The target is an antibiotic biosynthesis monooxygenase from Actinomycetes, or possibly one domain of it.

Target sequence: MNESSAYVQVATIVAKTGDEDAVGRLLSECVAPSRAEAGVLRYDLARSARDPRRFVVYEVYRDRAARDAHRDSEHVQRLIVGDVLKRAETVEIAPFVPVSELV

The binder is a nanobody, numbered sequentially along its chain rather than by an antibody scheme.

Starting design: QVQLVESGGGLVQSGDSLRLSCTASGRNHILVLMGWYRQAPGKRRELVADIDYDGSANYADSVKGRFTISRDNTKDTVYLQMNSLKPEDTAVYYCNAAALQDLQTYWGKGTQVTVSS

A model of the two together, with the target as the first chain:
Amino acid sequence: MNESSAYVQVATIVAKTGDEDAVGRLLSECVAPSRAEAGVLRYDLARSARDPRRFVVYEVYRDRAARDAHRDSEHVQRLIVGDVLKRAETVEIAPFVPVSELV
Amino acid sequence: QVQLVESGGGLVQSGDSLRLSCTASGRNHILVLMGWYRQAPGKRRELVADIDYDGSANYADSVKGRFTISRDNTKDTVYLQMNSLKPEDTAVYYCNAAALQDLQTYWGKGTQVTVSS
């Protein structure tokens, strides 16, 4: 893994009340096609153990261009832009710098 | 990089009307969804209404028939016309928007609406 160019981000999604399971399904459906993108090195979804409306996605891309390609992909446009964004109360995406080696 | 500024809140009597507006500024994004949430003291924040870029609106059951959401895409502004206000509509009203380009949501600071009986 080329750590000097890797682009890391964490997305935090809080579903609207009543949309928790639909958001979970849509985010889950996005995992396999995202992992299939050549430039996506890691794409891991978790649901909060304390707040069923809250989800996180840990995302590692080969570089920023790979992250941008992911955003423009058919599955992101259909599942996230077309659906999740309308069912979410909050979506926050923050970049991170690796501190330990990326595995 | 989207800033949302609300206006139009205030103190009114039961049965009155108010119109809220919220204008987005900052780097230009397409706002795929704009809307309003409200939070009363001791209560969870709840959706009031939202409206997508094409004008399709969704409303909470508690406000259907009384509130109308609309948007002006040339001004990046969303409006909430609130008619037949009731004391239970008293809350801080927050503007919310989802941006296409960065896939994130943004929140305003909120505007107080107080409806006295």

The site spans the target's helical residues R71, V76, I80, V81, L85 and K86, the strand from E89 to I93, and loop residues K16 and A88. The binder's CDR3 initially lies along the strand, while its R45, D50 and D52 form salt bridges with target E89, K16 and K86, respectively. All structures and binding effects here are computed predictions, not measurements.

## Round 1: Q104L

Q104L is predicted to weaken binding greatly. In CDR3, Q104 rests against target E92 and I93 and hydrogen-bonds to the I93 backbone. Leucine's side chain cannot make that bond, which may be why the variant finds no reliable placement.

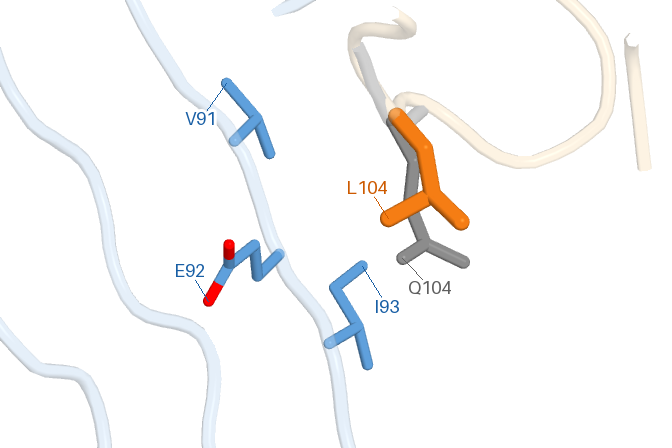
Q104L beside target V91, E92 and I93, with the old side chain gray, the new one orange and target residues blue. Dashes in these pictures mark polar contacts in a single prediction; the description keeps to bonds found in a majority of the models.

## Round 2: L33V and N96Y

L33V with N96Y comes out behind in the prediction. In CDR1, L33 leans on target K86, whereas valine only grazes L85. In CDR3, tyrosine trades N96's faint contact with target E89 for a hydrogen bond to K16. Despite that new bond, the pair is not kept.

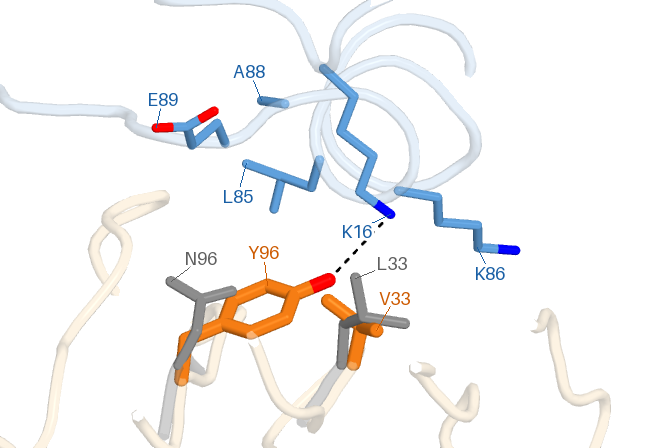
L33V and N96Y with target K16, L85, K86 and E89.

## Round 3: T105N

T105N gives a large predicted loss. T105, in CDR3, lies against target T90 and V91 and bonds to the V91 backbone through both its main chain and its hydroxyl. Asparagine yields no dependable complex, so polarity alone seems insufficient here.

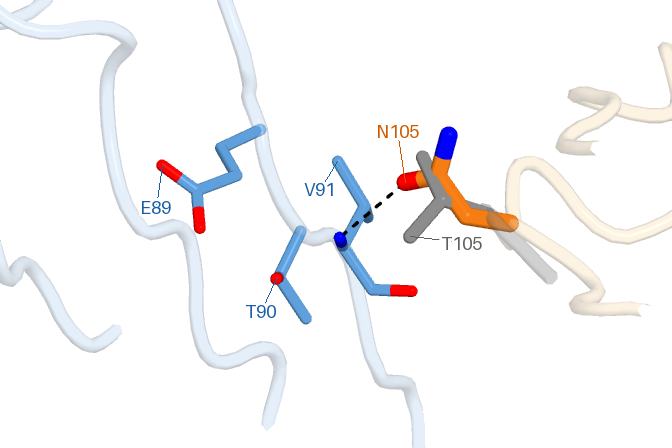
T105N beside target E89, T90 and V91.

## Round 4: L100A and Q101R

The calculation favors L100A with Q101R, and this pair of CDR3 edits becomes the best design so far. L100's packing against target V81 shrinks to alanine's light touch on V81 and L85. Q101's backbone hydrogen bond to target R71 gives way to slight contact from arginine. These thinner contacts do not explain the gain, and neither edit can be credited alone.

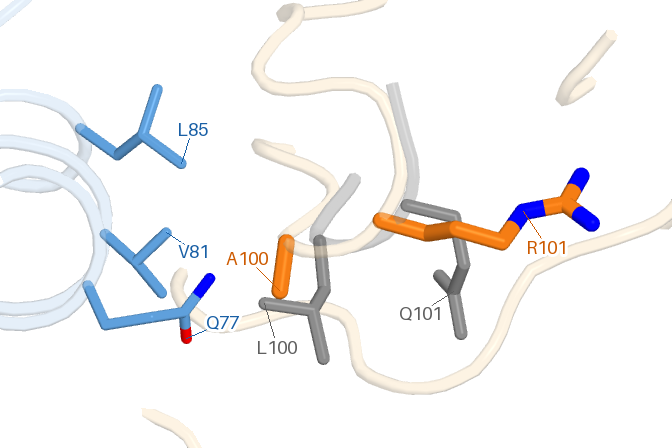
L100A and Q101R near target Q77, V81 and L85.

## Round 5: L103A

L103A is strongly disfavored by the calculation. The CDR3 leucine lightly touches target R71 and a hydrophobic patch of V76, I80, V81, L85, V91 and I93. With alanine, the binder has no settled position. Leucine probably fills a hollow that a methyl group cannot.

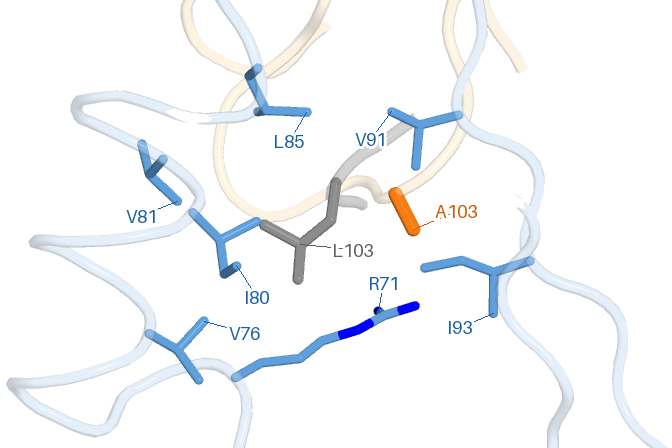
L103A laid onto the earlier design's pose, among target R71, I80, V81 and I93.

## Round 6: A98Y and A100E

Together, A98Y and A100E fall far behind in the prediction. Binder A98 sits against target L85, and A100 skims V81 and L85. The variant cannot be placed reliably. A bulky ring may crowd this spot, or a carboxylate may suit its nonpolar neighbors poorly.

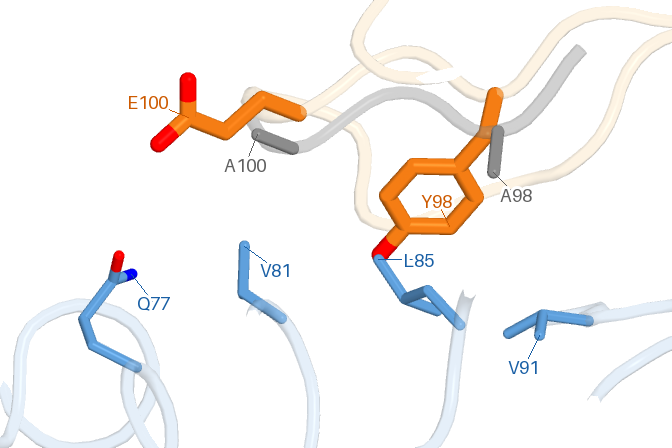
A98Y and A100E near target V81, L85 and V91.

## Round 7: D52L and A98R

A large predicted loss follows D52L with A98R. Leucine removes the charge behind CDR2's salt bridge from D52 to target K86, and arginine puts a long, charged chain where A98 meets target L85. Either could explain the lack of a convincing complex.

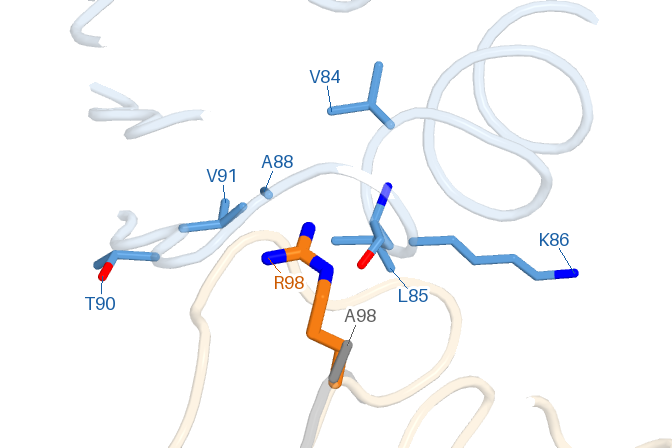
A98R laid onto the earlier design's pose, near target L85, K86 and V91.

## Round 8: A98R and A100I

A98R with A100I is predicted to weaken binding sharply. Both edits enlarge alanines facing target L85, and the docking becomes uncertain. Enlarging binder position 98 is common to this round and the previous two, suggesting limited room, though it is never changed alone.

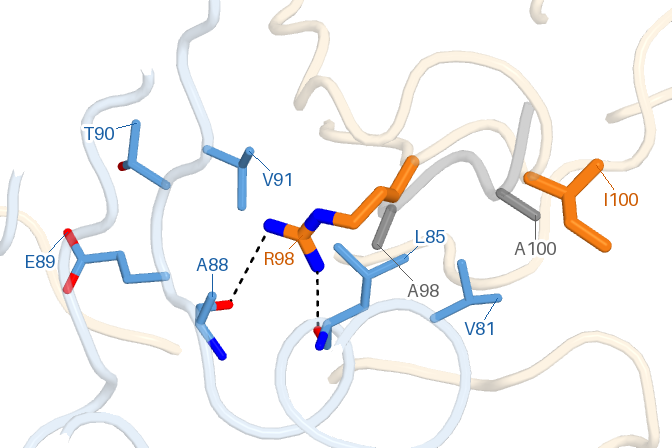
A98R and A100I near target V81, L85 and V91.

## Round 9: L33E and D102K

The calculation heavily disfavors L33E with D102K. Binder L33 rests on target K86, while D102 in CDR3 brushes R71 and I93. Glutamate could in principle pair with K86, but no trustworthy arrangement emerges. Lysine may be repelled by target R71, though the effects cannot be separated.

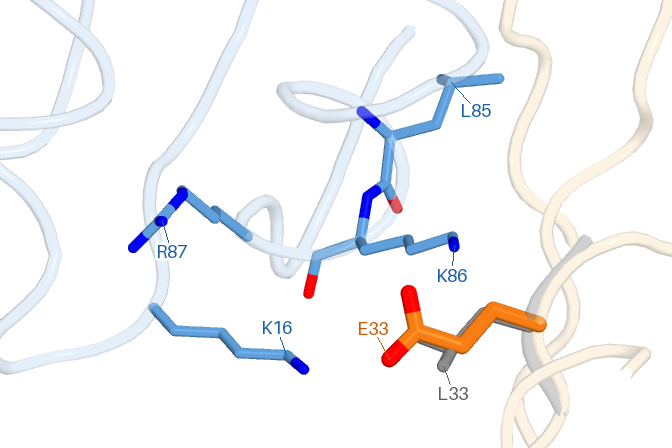
L33E laid onto the earlier design's pose, near target K16, L85 and K86.

## Round 10: T105V

T105V comes out far behind in the prediction. Valine resembles threonine in shape and still lies against target T90 and V91, but both the side-chain and main-chain hydrogen bonds to V91 disappear. It seems to surrender the strand pairing without adding useful packing.

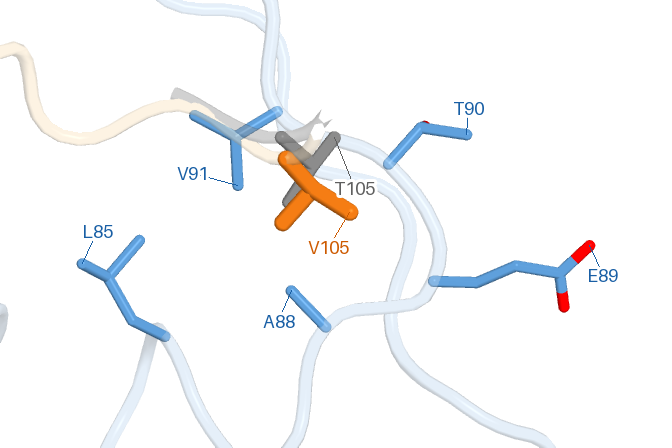
T105V beside target A88, E89, T90 and V91.

## Round 11: D52Y and Q104Y

D52Y with Q104Y brings a large predicted loss. The tyrosines replace the binder's salt-bridge partner for target K86 and its hydrogen-bond partner for the I93 backbone. No credible complex results, plausibly because the rigid rings cannot reproduce those polar contacts.

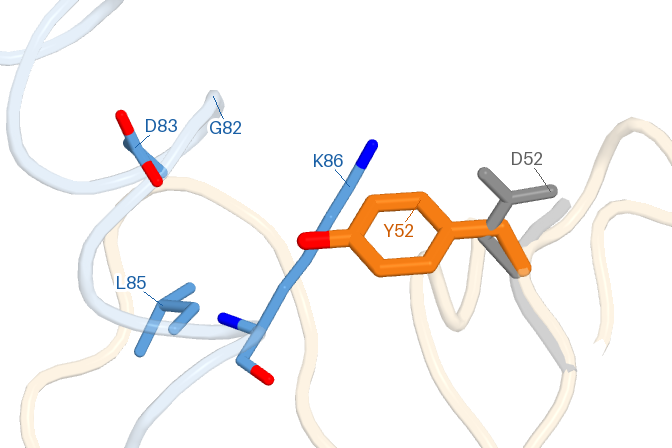
D52Y laid onto the earlier design's pose, near target D83, L85 and K86.

## Round 12: Q104I

Q104I is strongly disfavored by the calculation. Isoleucine might seem a natural neighbor for target I93, but like leucine it lacks glutamine's amide for bonding to that residue's backbone. The binder's placement is again unresolved.

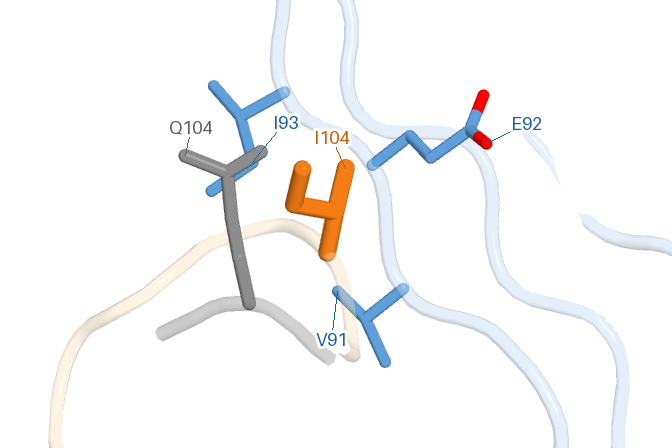
Q104I laid onto the earlier design's pose, beside target V91, E92 and I93.

## Round 13: D50E and T105K

The prediction puts D50E with T105K far behind. In CDR2, glutamate preserves the salt bridge to target K16. Lysine keeps the packing against target T90 and V91 and the main-chain bond to V91, exchanging threonine's hydroxyl bond for bonds to the L85 and A88 backbones. Binder L103 gains contact with target I80, but Q104 loses its bond to I93, which may outweigh the additions.

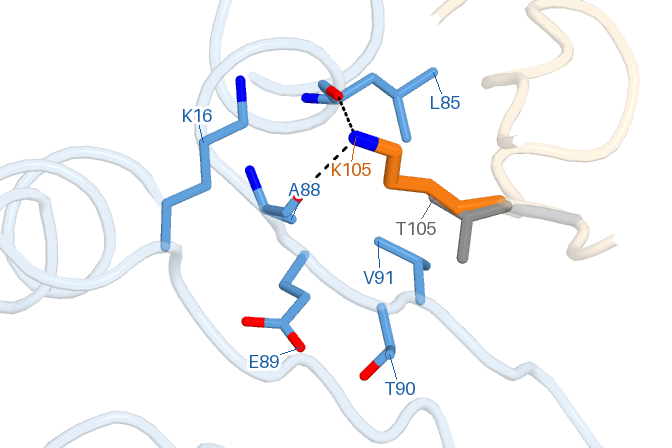
T105K with target L85, A88, T90 and V91.

## Round 14: A99S and T105I

A99S with T105I is predicted to strengthen binding, and both edits enter the best design so far. Serine, like alanine, only brushes target L85. Isoleucine gives up the hydroxyl bond but keeps the main-chain bond to target V91 and extends the packing from T90 and V91 to A88 and E89. Binder W107, in the framework, gains a hydrogen bond to the E89 backbone. Broader packing with intact strand pairing could explain the contrast with valine, although serine may contribute.

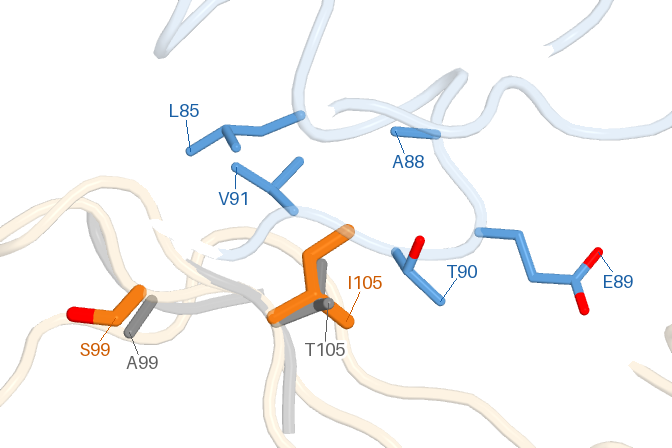
T105I and A99S with target L85, A88, E89, T90 and V91.

## Round 15: Q104G

Q104G produces a large predicted loss. Glycine removes the side chain that touches target I93 and bonds to its backbone, leaving no reliable docking. Since larger and smaller replacements both fare poorly, the amide itself probably matters.

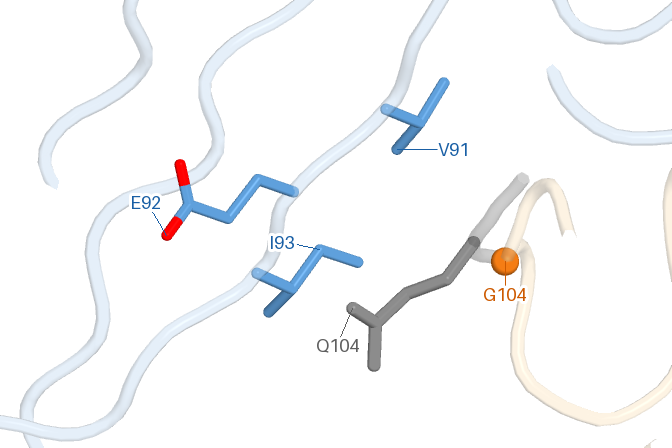
Q104G beside target V91, E92 and I93.

## Round 16: D50W and N96T

D50W with N96T is predicted to weaken binding greatly. Tryptophan replaces the acid paired with target K16, and threonine alters a marginal contact with target E89. The complex becomes uncertain, perhaps through the lost salt bridge or added bulk, though neither edit is isolated.

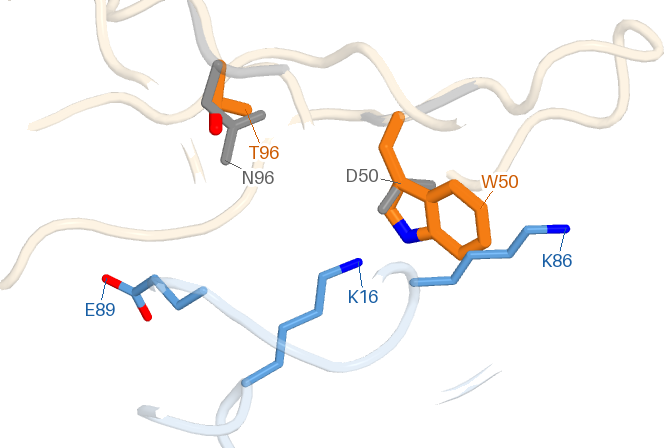
D50W and N96T laid onto the earlier design's pose, near target K16, K86 and E89.

## Round 17: L33A

L33A gives a predicted gain and joins the best design so far. Alanine still contacts target K86, as leucine did. Binder D52 now nestles against K86, and N96 gains a hydrogen bond to the target's E89 backbone. The smaller side chain may let these neighbors settle closer.

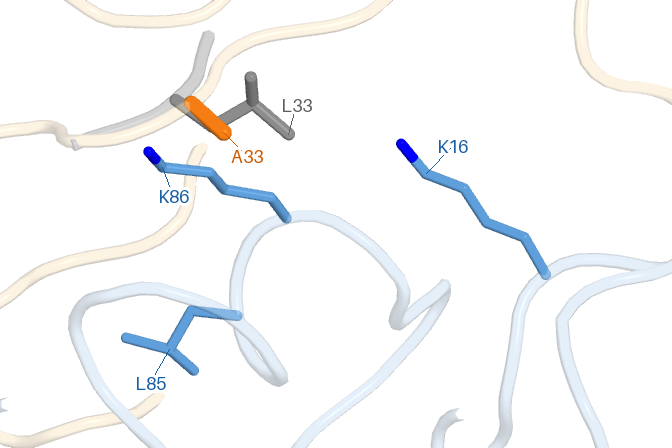
L33A near target K16, L85 and K86.

## Round 18: N96Y and S99W

The calculation strongly disfavors N96Y with S99W. Tyrosine replaces the asparagine now bonded to the target's E89 backbone, and tryptophan adds bulk where serine skims target L85. Crowding or the lost bond could explain why no dependable complex appears.

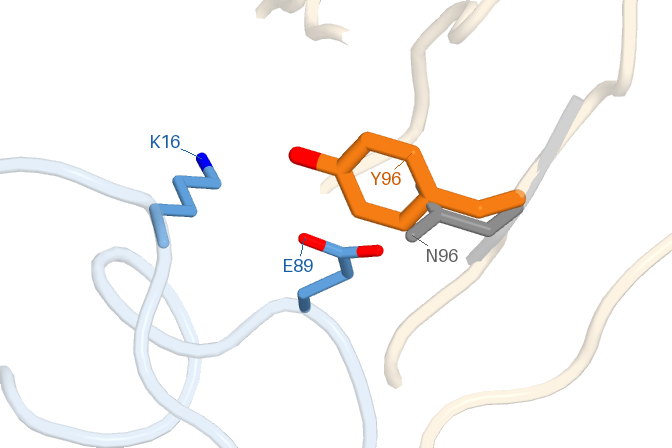
N96Y laid onto the earlier design's pose, near target K16 and E89.

## Round 19: D102T and L103D

D102T with L103D ends far behind in the prediction. Binder D102 grazes target R71 and I93, and L103 lies against R71. Aspartate at 103 might pair with that arginine, yet the binder finds no clear position. As with L103A, losing leucine beside the hydrophobic patch is a likely cause, though D102T may share it.

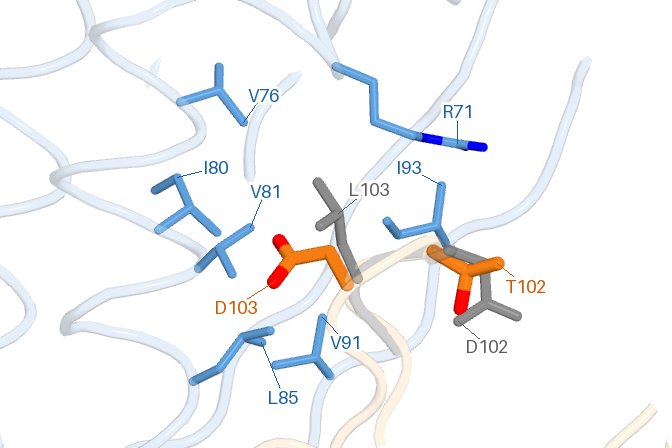
L103D and D102T laid onto the earlier design's pose, among target R71, I80, V81 and I93.

## Final design

The overall best is the round 17 design, carrying L33A, A99S, L100A, Q101R and T105I. It comes out far ahead of the start in the prediction, with a confidently modelled interface.

Final sequence: QVQLVESGGGLVQSGDSLRLSCTASGRNHILVAMGWYRQAPGKRRELVADIDYDGSANYADSVKGRFTISRDNTKDTVYLQMNSLKPEDTAVYYCNAASARDLQIYWGKGTQVTVSS

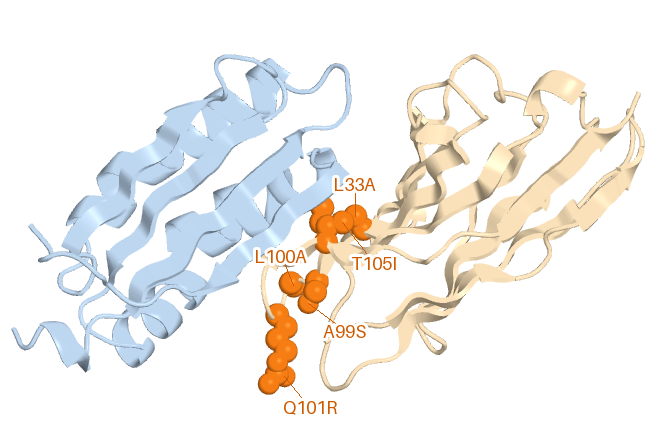
The whole final complex, with the target pale blue, the binder pale orange and side chains that differ from the start as orange spheres.

## What this target wants

The predictions favor a CDR3 that follows the target's E89 to I93 strand and hydrogen-bonds to its backbone. Binder position 104 wants glutamine for its bond to I93. Position 105 does best as isoleucine, introduced alongside S99, covering A88 to V91 while keeping the main-chain pairing. Binder N96 and W107 bond to the E89 backbone, and framework Y37 and R45 also engage that glutamate.

Toward the target's helical face, the calculation favors leucine at binder 103, alanine at 33 beside K86, and small residues at 98 to 100 near L85, which V32 also contacts. It supports keeping D50 for the salt bridge to target K16, and D52, which finishes packed against K86 rather than salt-bridged. The evidence for 50, 52 and 98 to 100 comes only from paired edits.

The predictions advise against replacing Q104, shrinking or charging L103, putting bulky side chains at 96, 98 or 99, and adding contacts at the expense of hydrogen bonds to the target strand.